# Shaping a nanobody against a DnaA N-terminal domain

The target, a DnaA N-terminal domain-containing protein from Actinomycetota: MELQEIRNRWNEVLDAVLEVDRVSWLSFFDARLAEFDGTVLTLDFSDARKLSSSHEFSQVRINQHQILTQAIYKVFNIEVRIAEQ

The starting binder, a nanobody: EVQLVESGGGLVQPGGSLRLSCTTSTSSFGRMLLGWYRQAPGKQRELVASIAPGSYAVYADSMKGRFTISRDNARNTVFLEMNNLTTEDTAVYYCNAKVYGWNGELEDYWGQGTQVTVSS

Folding the sequences together gives this model.
């Protein structure tokens, strides 16, 4: 699975996150999908900070990552880990 | 191309209230992160409030319960109710919308702004 395939359906992932936790949706909404090596999906929050102030949720809790990985599993049926840069 | 049209600005006395509206013509409204920003002369643009699709709202600390953001997905409209206005609230208020597009990239749209002037 390639990174662009994840990007093309990212709205479905975000919809699944929103169904579980609205705070987590906001935490990940401003992220750019930077890299995917087949196991680790890397999120980049630099553009969100550059384009918009004050929306930054600089604290991402372990529970929020679990919500995101479960949403990705629901959409793509793959297990990934989340990294932030 | 998404167009955002602000309205409801104007001149108001201190202590008064205004309701700003921002309407868009896109079917993507329900997935948008919507927000109001403001910029006073000589200052940086700052977040006033934002609201997620599930109506989860976030406010800048300086607004302290005086402002309320809401959205009407049926009318593709986001609102900002501003109460107990002071001269420090004088600024151009901008509507903002963010959404992931068909190519998976984050799209960021701004309105042209509506002037709010608080003066006696």
């Amino acid at each position: 699975m390639e990174l662009q395939e994840i990007r093309n359906r990212w709205n479905e992932v975000l919809d699944a996150v929103l169904e579980v936790d609205r705070v987590s949706w906001l935490s990940f909404f401003d992220a750019r999908l930077a890299e995917f090596d087949g196991t680790v999906l890397t999120l980049d929050f630099s553009d969100a900070r550059k384009l918009s102030s004050s929306h930054e949720f600089s604290q991402v809790r372990i529970n929020q990552h679990q919500i995101l990985t479960q949403a990705i599993y629901k959409v793509f049926n793959i297990e990934v880990r989340i990294a932030e840069q | 191309e998404v167009q955002l049209v602000e309205s409801g600005g104007g001149l108001v006395q201190p202590g008064g209230s205004l309701r700003l509206s921002c309407t868009t013509s896109t079917s993507s409204f329900g997935r948008m992160l919507l927000g109001w920003y403001r910029q006073a002369p000589g200052k940086q643009r700052e977040l006033v409030a934002s609201i997620a699709p599930g109506s989860y709202a976030v406010y800048a600390d300086s607004m302290k319960g005086r402002f309320t953001i809401s959205r009407d997905n049926a009318r593709n409209t986001v609102f900002l109710e501003m109460n107990n206005l002071t001269t420090e609230d004088t600024a151009v208020y901008y509507c903002n919308a963010k959404v992931y597009g068909w190519n998976g990239e984050l799209e960021d749209y701004w309105g042209q702004g509506t002037q709010v002037t608080v003066s006696s």

The site is a largely helical face of the target, where hydrophobic W10, L14, W25, L26 and F29 lie among polar residues such as R7, N11, D15 and R22. All three of the nanobody's binding loops, CDR1 to CDR3, reach it. Residues are numbered sequentially along each chain, without an antibody numbering scheme.

Every structure and change in binding here is computed, and none is measured. Each variant is built on and compared with the reference, the best design up to that point.

## 1. L33F, G54L and E105N

Binder L33, in CDR1, rests against target W25, L26 and F29. In CDR2, the G54 backbone hydrogen-bonds to target R22, while E105, in CDR3, has no steady partner. After these substitutions, is the binder predicted to bind more or less avidly?

Less avidly, it seems, and no reliable pose emerges. Phenylalanine may crowd a patch that leucine fits, though any of the three could be responsible.

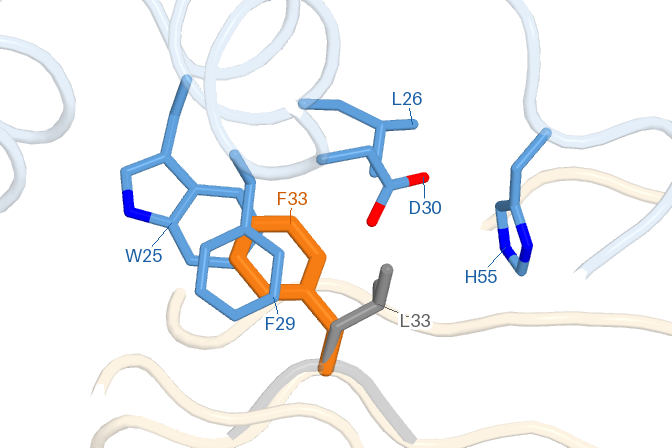
Binder L33F, overlaid on the earlier pose near target W25, L26 and F29, with the old side chain gray, the new one orange and target residues blue. Here and below, any dashes link polar atoms that lie close in one sampled model; some don't hold up in repeat predictions, and the text doesn't count them.

## 2. G104S and L106R

In CDR3, G104 grazes target R7 and L106 leans on target F29. Were the binder to carry both substitutions, how would it be expected to fare?

Likely on par with the reference, which stays. S104 packs against R7, and R106 trades F29 for a salt bridge with target D30. Binder N103 loses its backbone hydrogen bond to target Q4, so gains and losses may cancel.

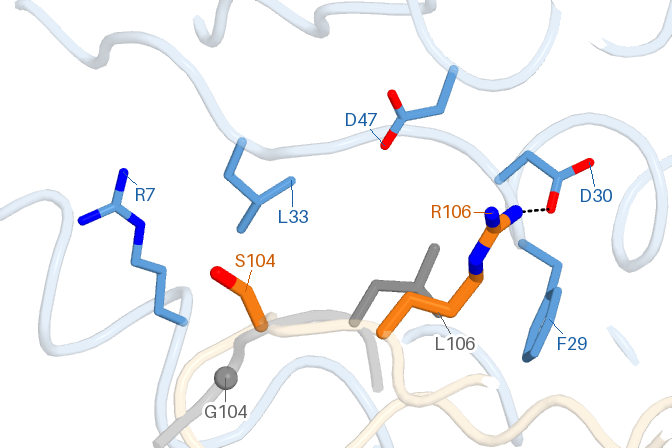
Binder L106R and G104S near target R7, F29 and D30.

## 3. G54Y and G104A

Binder G54 bonds to target R22 through its backbone, and G104 just brushes target R7. Is predicted binding gained or reduced when both acquire side chains?

Reduced, and the binder's placement becomes uncertain. Glycine permits tight turns and close approaches, which either loop might need.

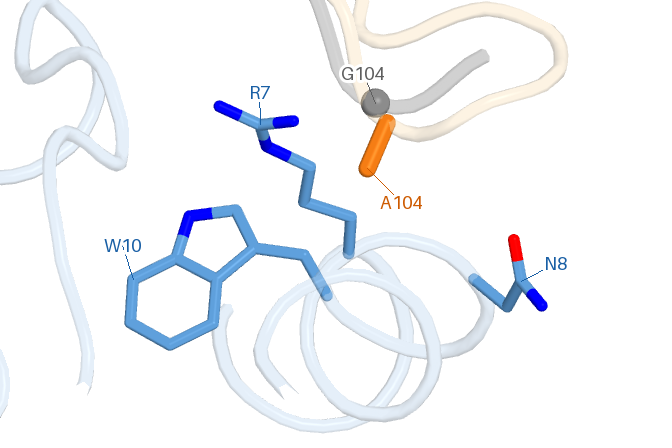
Binder G104A near target R7, N8 and W10.

## 4. Y56L, G101S and E105D

Y56, in CDR2, covers target R22, V23 and L26. In CDR3, G101 skims target N11 and E105 makes no lasting contact. In the computational model, do these substitutions tighten or loosen the complex?

They tighten it, and this variant becomes the reference. L56 keeps R22 and V23 but releases L26, S101 still skims N11, and D105 just reaches target R7. A shorter acid may sit better beside that arginine, but these small shifts do not reveal which substitution helps.

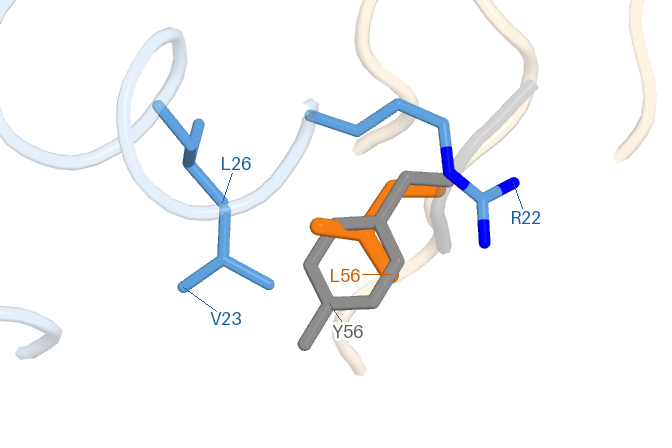
Binder Y56L beside target R22, V23 and L26.

## 5. K98Q

K98, in CDR3, lies against target F29. After K98Q, is the binder expected to bind more or less avidly?

More avidly, it seems, so Q98 is carried forward. Glutamine keeps the F29 contact, and as the only change it earns the credit. Removing a positive charge near target R49 and K50 plausibly eases repulsion.

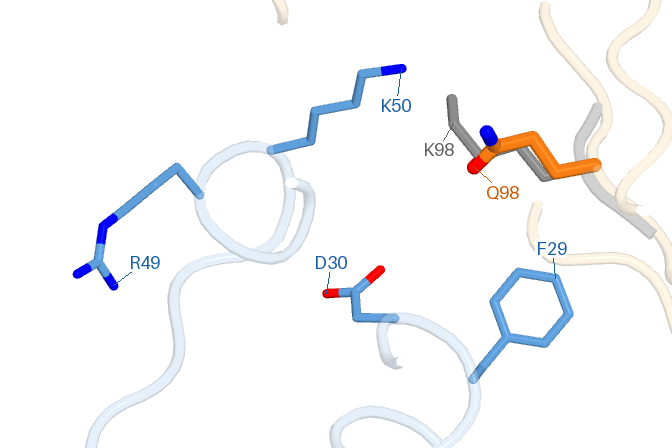
Binder K98Q among target F29, D30, R49 and K50.

## 6. L33N and L56F

Binder L33 sits on target W25, L26 and F29, and L56 on target R22 and V23. With both replaced, how would the binder be predicted to fare?

Likely far worse than the reference, with no dependable pose. Asparagine would press a polar amide into a greasy patch. That seems the stronger suspect, since the starting design accommodates a ring at 56.

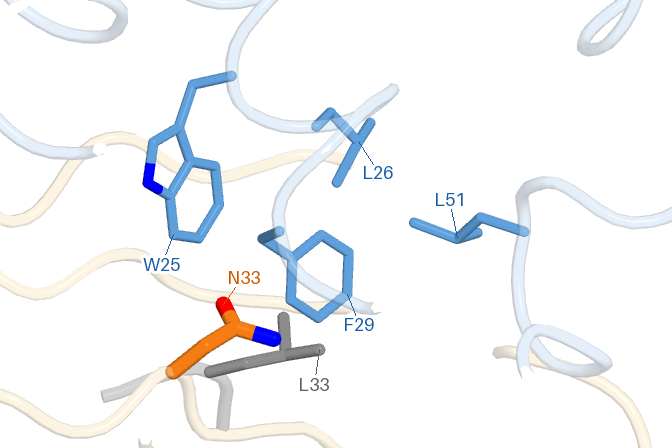
Binder L33N facing target W25, L26, F29 and L51.

## 7. G54L, L56Y and Y100R

Binder G54 bonds to target R22, and L56 touches R22 and V23. Y100, in CDR3, nestles against target W10, L14 and F29, hydrogen-bonding to R32, to the backbone of F29 and A31 and, through its own backbone, to N11. Is modelled binding gained or reduced?

Greatly reduced. L54 keeps the R22 bond and adds target L18, while Y56 regains target L26. R100 holds F29 and the backbone bonds but loses W10, L14 and R32. Binder R31 also leaves target N11, and G104 and D105 lose the bonds they make to target R7 in the reference. Arginine probably cannot fill the ring's hydrophobic seat.

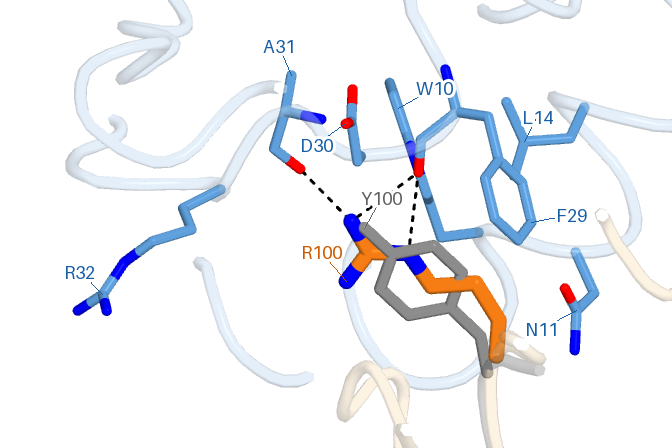
Binder Y100R among target W10, L14, F29 and R32.

## 8. P53Y and L56V

In CDR2, P53 rests on target W25, and L56 on target R22 and V23. In the model, does this pair tighten or loosen the complex?

It loosens it sharply, leaving no trustworthy pose. Proline may brace the loop against W25 in a way that bulky tyrosine cannot, and valine may fall short of its partners.

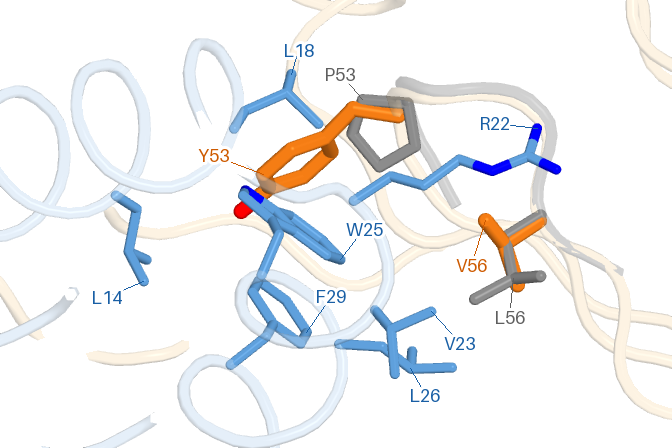
Binder P53Y and L56V, overlaid on the earlier pose near target R22, V23 and W25.

## 9. R31Q and N103D

R31, in CDR1, lies along target N11 and forms a salt bridge with D15. The N103 backbone bonds to target Q4. After both substitutions, does the model have the binder binding more or less avidly?

Far less avidly, it seems, and the pose is unresolved. Neutral glutamine cannot form the salt bridge, a plausible cost, though the new acid at 103 may contribute.

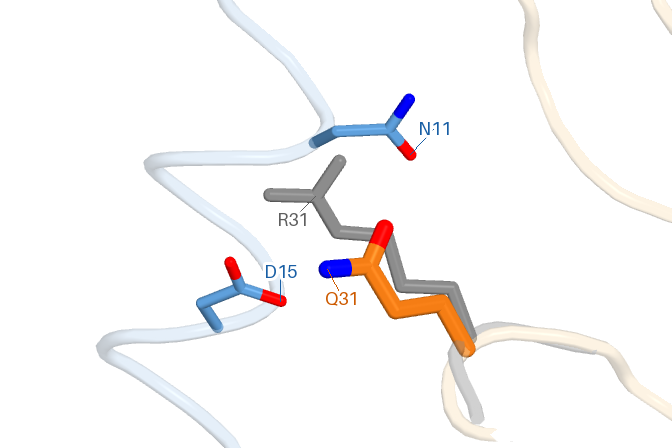
Binder R31Q, overlaid on the earlier pose beside target N11 and D15.

## 10. G54K and N103E

Binder G54 and N103 use their backbones to bond to target R22 and Q4, respectively. How would a binder with charged side chains at both be expected to fare?

Likely worse than the reference. Both bonds survive, K54 adds contact with target L18, and binder W102 settles against target N11. The contacts do not explain the decline.

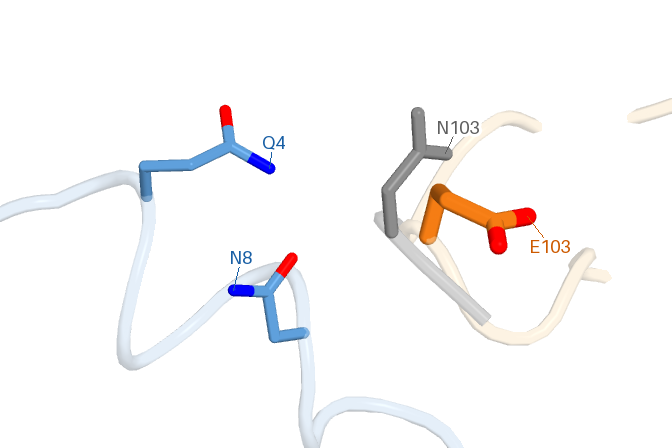
Binder N103E near target Q4 and N8.

## 11. S50I, Y100D and G104L

S50, in CDR2, grazes target L51. Binder Y100 sits against target W10, L14 and F29 amid its hydrogen bonds, and the G104 backbone bonds to target R7. Is computed binding gained or reduced?

Heavily reduced, with no convincing pose. A short, charged aspartate seems ill suited to the tyrosine's hydrophobic surroundings, although the added bulk at 50 or 104 could also matter.

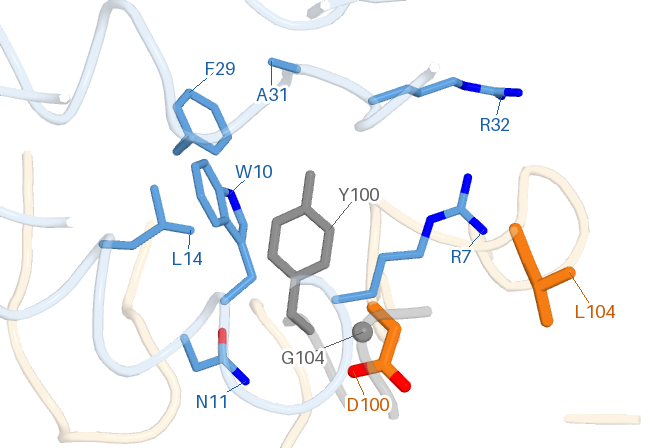
Binder Y100D and G104L near target R7, W10, L14 and F29.

## 12. G104E

Binder G104 hydrogen-bonds to target R7 through its backbone. In the model, does G104E tighten or loosen the complex?

It loosens it greatly, and no clear pose remains. An acid beside an arginine looks attractive, yet this substitution alone causes the drop. Space or loop shape probably matters more than charge here, since the only replacement seen without a loss is small serine, in variant 2.

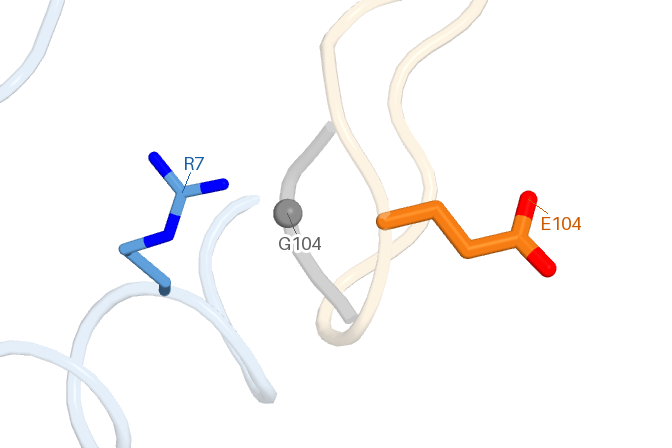
Binder G104E, overlaid on the earlier pose beside target R7.

## 13. S101G and W102S

In CDR3, S101 and W102 make only glancing contact with target N11 and N8, respectively. After both shrink, is the binder predicted to bind more or less avidly?

More avidly, it seems, making this the new reference. Both contacts stay marginal, so they offer no explanation. Shedding a large, little-used ring may help, as may restoring the flexible starting glycine.

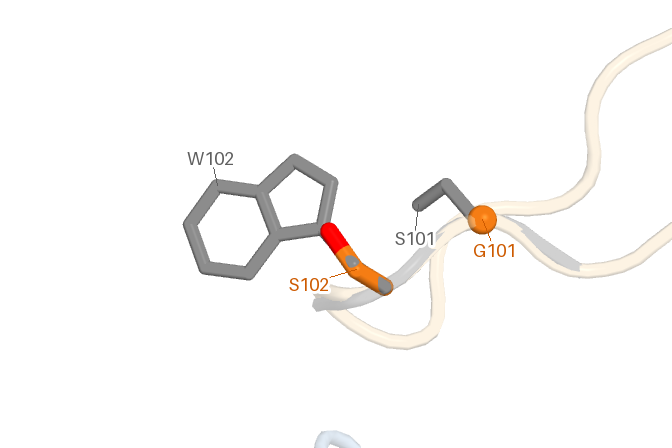
Binder S101G and W102S, with no target residue close enough to draw.

## 14. R31Q and L33P

Binder R31 touches target N11 and pairs with D15, while L33 now contacts target R49 as well as W25, L26 and F29. With both replaced, how would the binder be expected to fare?

Likely much worse than the reference, and it finds no secure pose. The salt bridge is again impossible, and proline may distort the backbone while covering less of the hydrophobic patch.

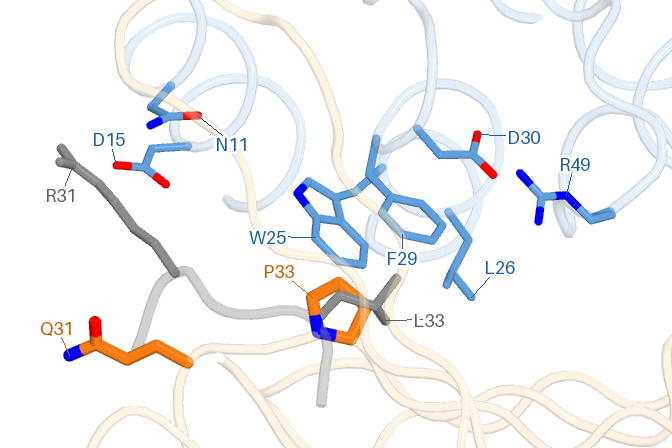
Binder L33P and R31Q near target N11, D15, W25 and F29.

## 15. L33W and G54D

Binder L33 fits against target W25, L26, F29 and R49, and the G54 backbone bonds to target R22. Is predicted binding gained or reduced?

Strongly reduced, without a credible pose. Tryptophan may be too large for leucine's place, and aspartate may disturb the CDR2 turn despite the nearby arginine.

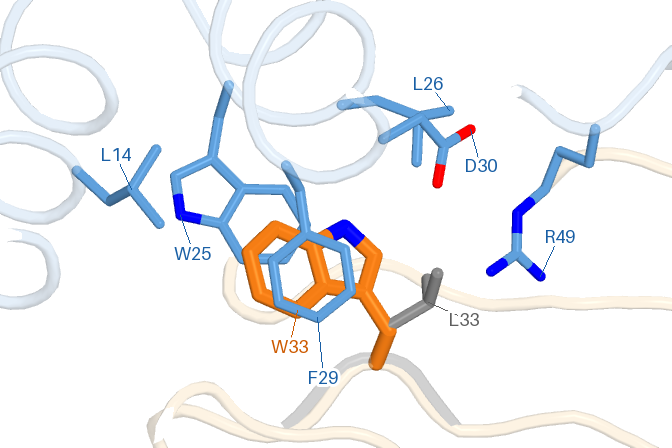
Binder L33W, overlaid on the earlier pose near target W25, L26, F29 and R49.

## 16. L56Y, Q98L and Y100R

Binder L56 touches target R22 and V23, and Q98 touches target F29 and hydrogen-bonds to R49. Y100 is bedded against target W10, L14 and F29 and bonds to R32. In the model, do these substitutions tighten or loosen the complex?

They loosen it considerably. Y56 adds target L26, but L98 keeps only F29. R100 retains F29 and the backbone bonds, adding one to target D30, yet gives up W10, L14 and R32. Binder D105 loses its salt bridge to target R7. As in variant 7, backbone bonds apparently cannot make up for the ring.

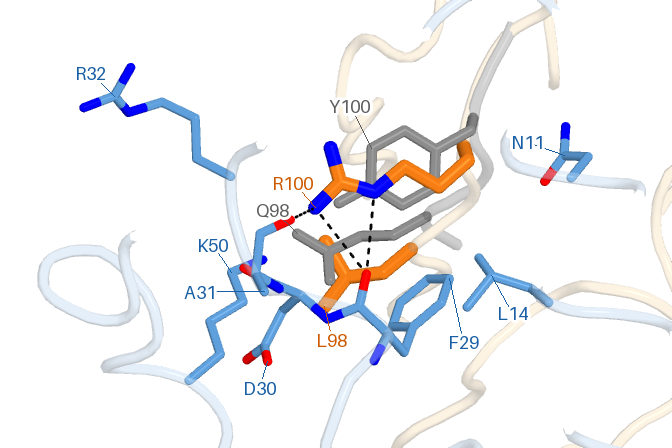
Binder Y100R and Q98L near target L14, F29, D30 and R32.

## 17. Y100T, G101L and D105S

Binder Y100 packs against target W10, L14 and F29 with its hydrogen bonds intact, G101 skims target N11, and D105 pairs with target R7. After these substitutions, is the binder expected to bind more or less avidly?

Much less avidly, it seems, with its position in doubt. Threonine probably lacks the ring's reach, serine cannot form the salt bridge, and leucine may hinder the loop.

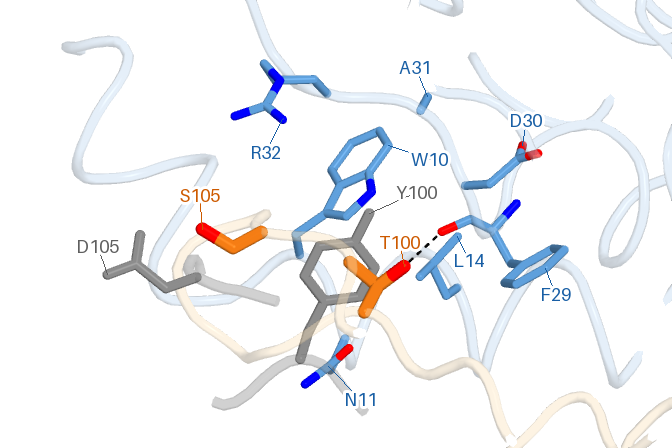
Binder Y100T and D105S near target W10, L14, F29 and R32.

## What the target wants

The best design is variant 13: EVQLVESGGGLVQPGGSLRLSCTTSTSSFGRMLLGWYRQAPGKQRELVASIAPGSLAVYADSMKGRFTISRDNARNTVFLEMNNLTTEDTAVYYCNAQVYGSNGDLEDYWGQGTQVTVSS

It differs from the start by Y56L, K98Q, W102S and E105D, and is predicted to bind far better, with a confidently modelled interface.

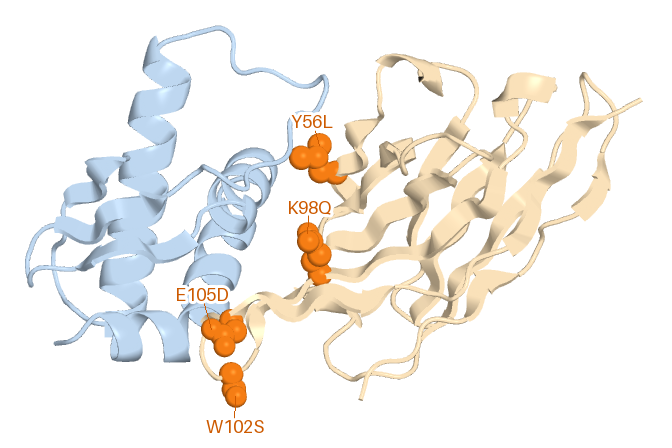
The final complex, with the target pale blue, the binder pale orange and side chains changed from the start as orange spheres.

The predictions favor a hydrophobic center built on binder Y100, against target W10, L14 and F29, and binder L33, against target W25, L26 and F29. Position 100 appears to need a ring that also hydrogen-bonds, and 33 a medium aliphatic side chain. Every variant replacing either fares worse, though always with other substitutions present. Binder P53 on target W25 and L56 on target R22 and V23 extend this surface.

Around it, the predictions favor matched polar partners: binder R31 with target D15, D105 with target R7, and neutral Q98, in place of lysine, with target R49. They also favor glycine at binder 54 and 104, whose backbones bond to target R22 and R7, and small residues at 101 and 102.

The model discourages charged or small residues at binder 100, and bulky, polar or proline residues at 33. It also discourages trading either of those glycines for a large or charged side chain, even when an opposite charge lies close by.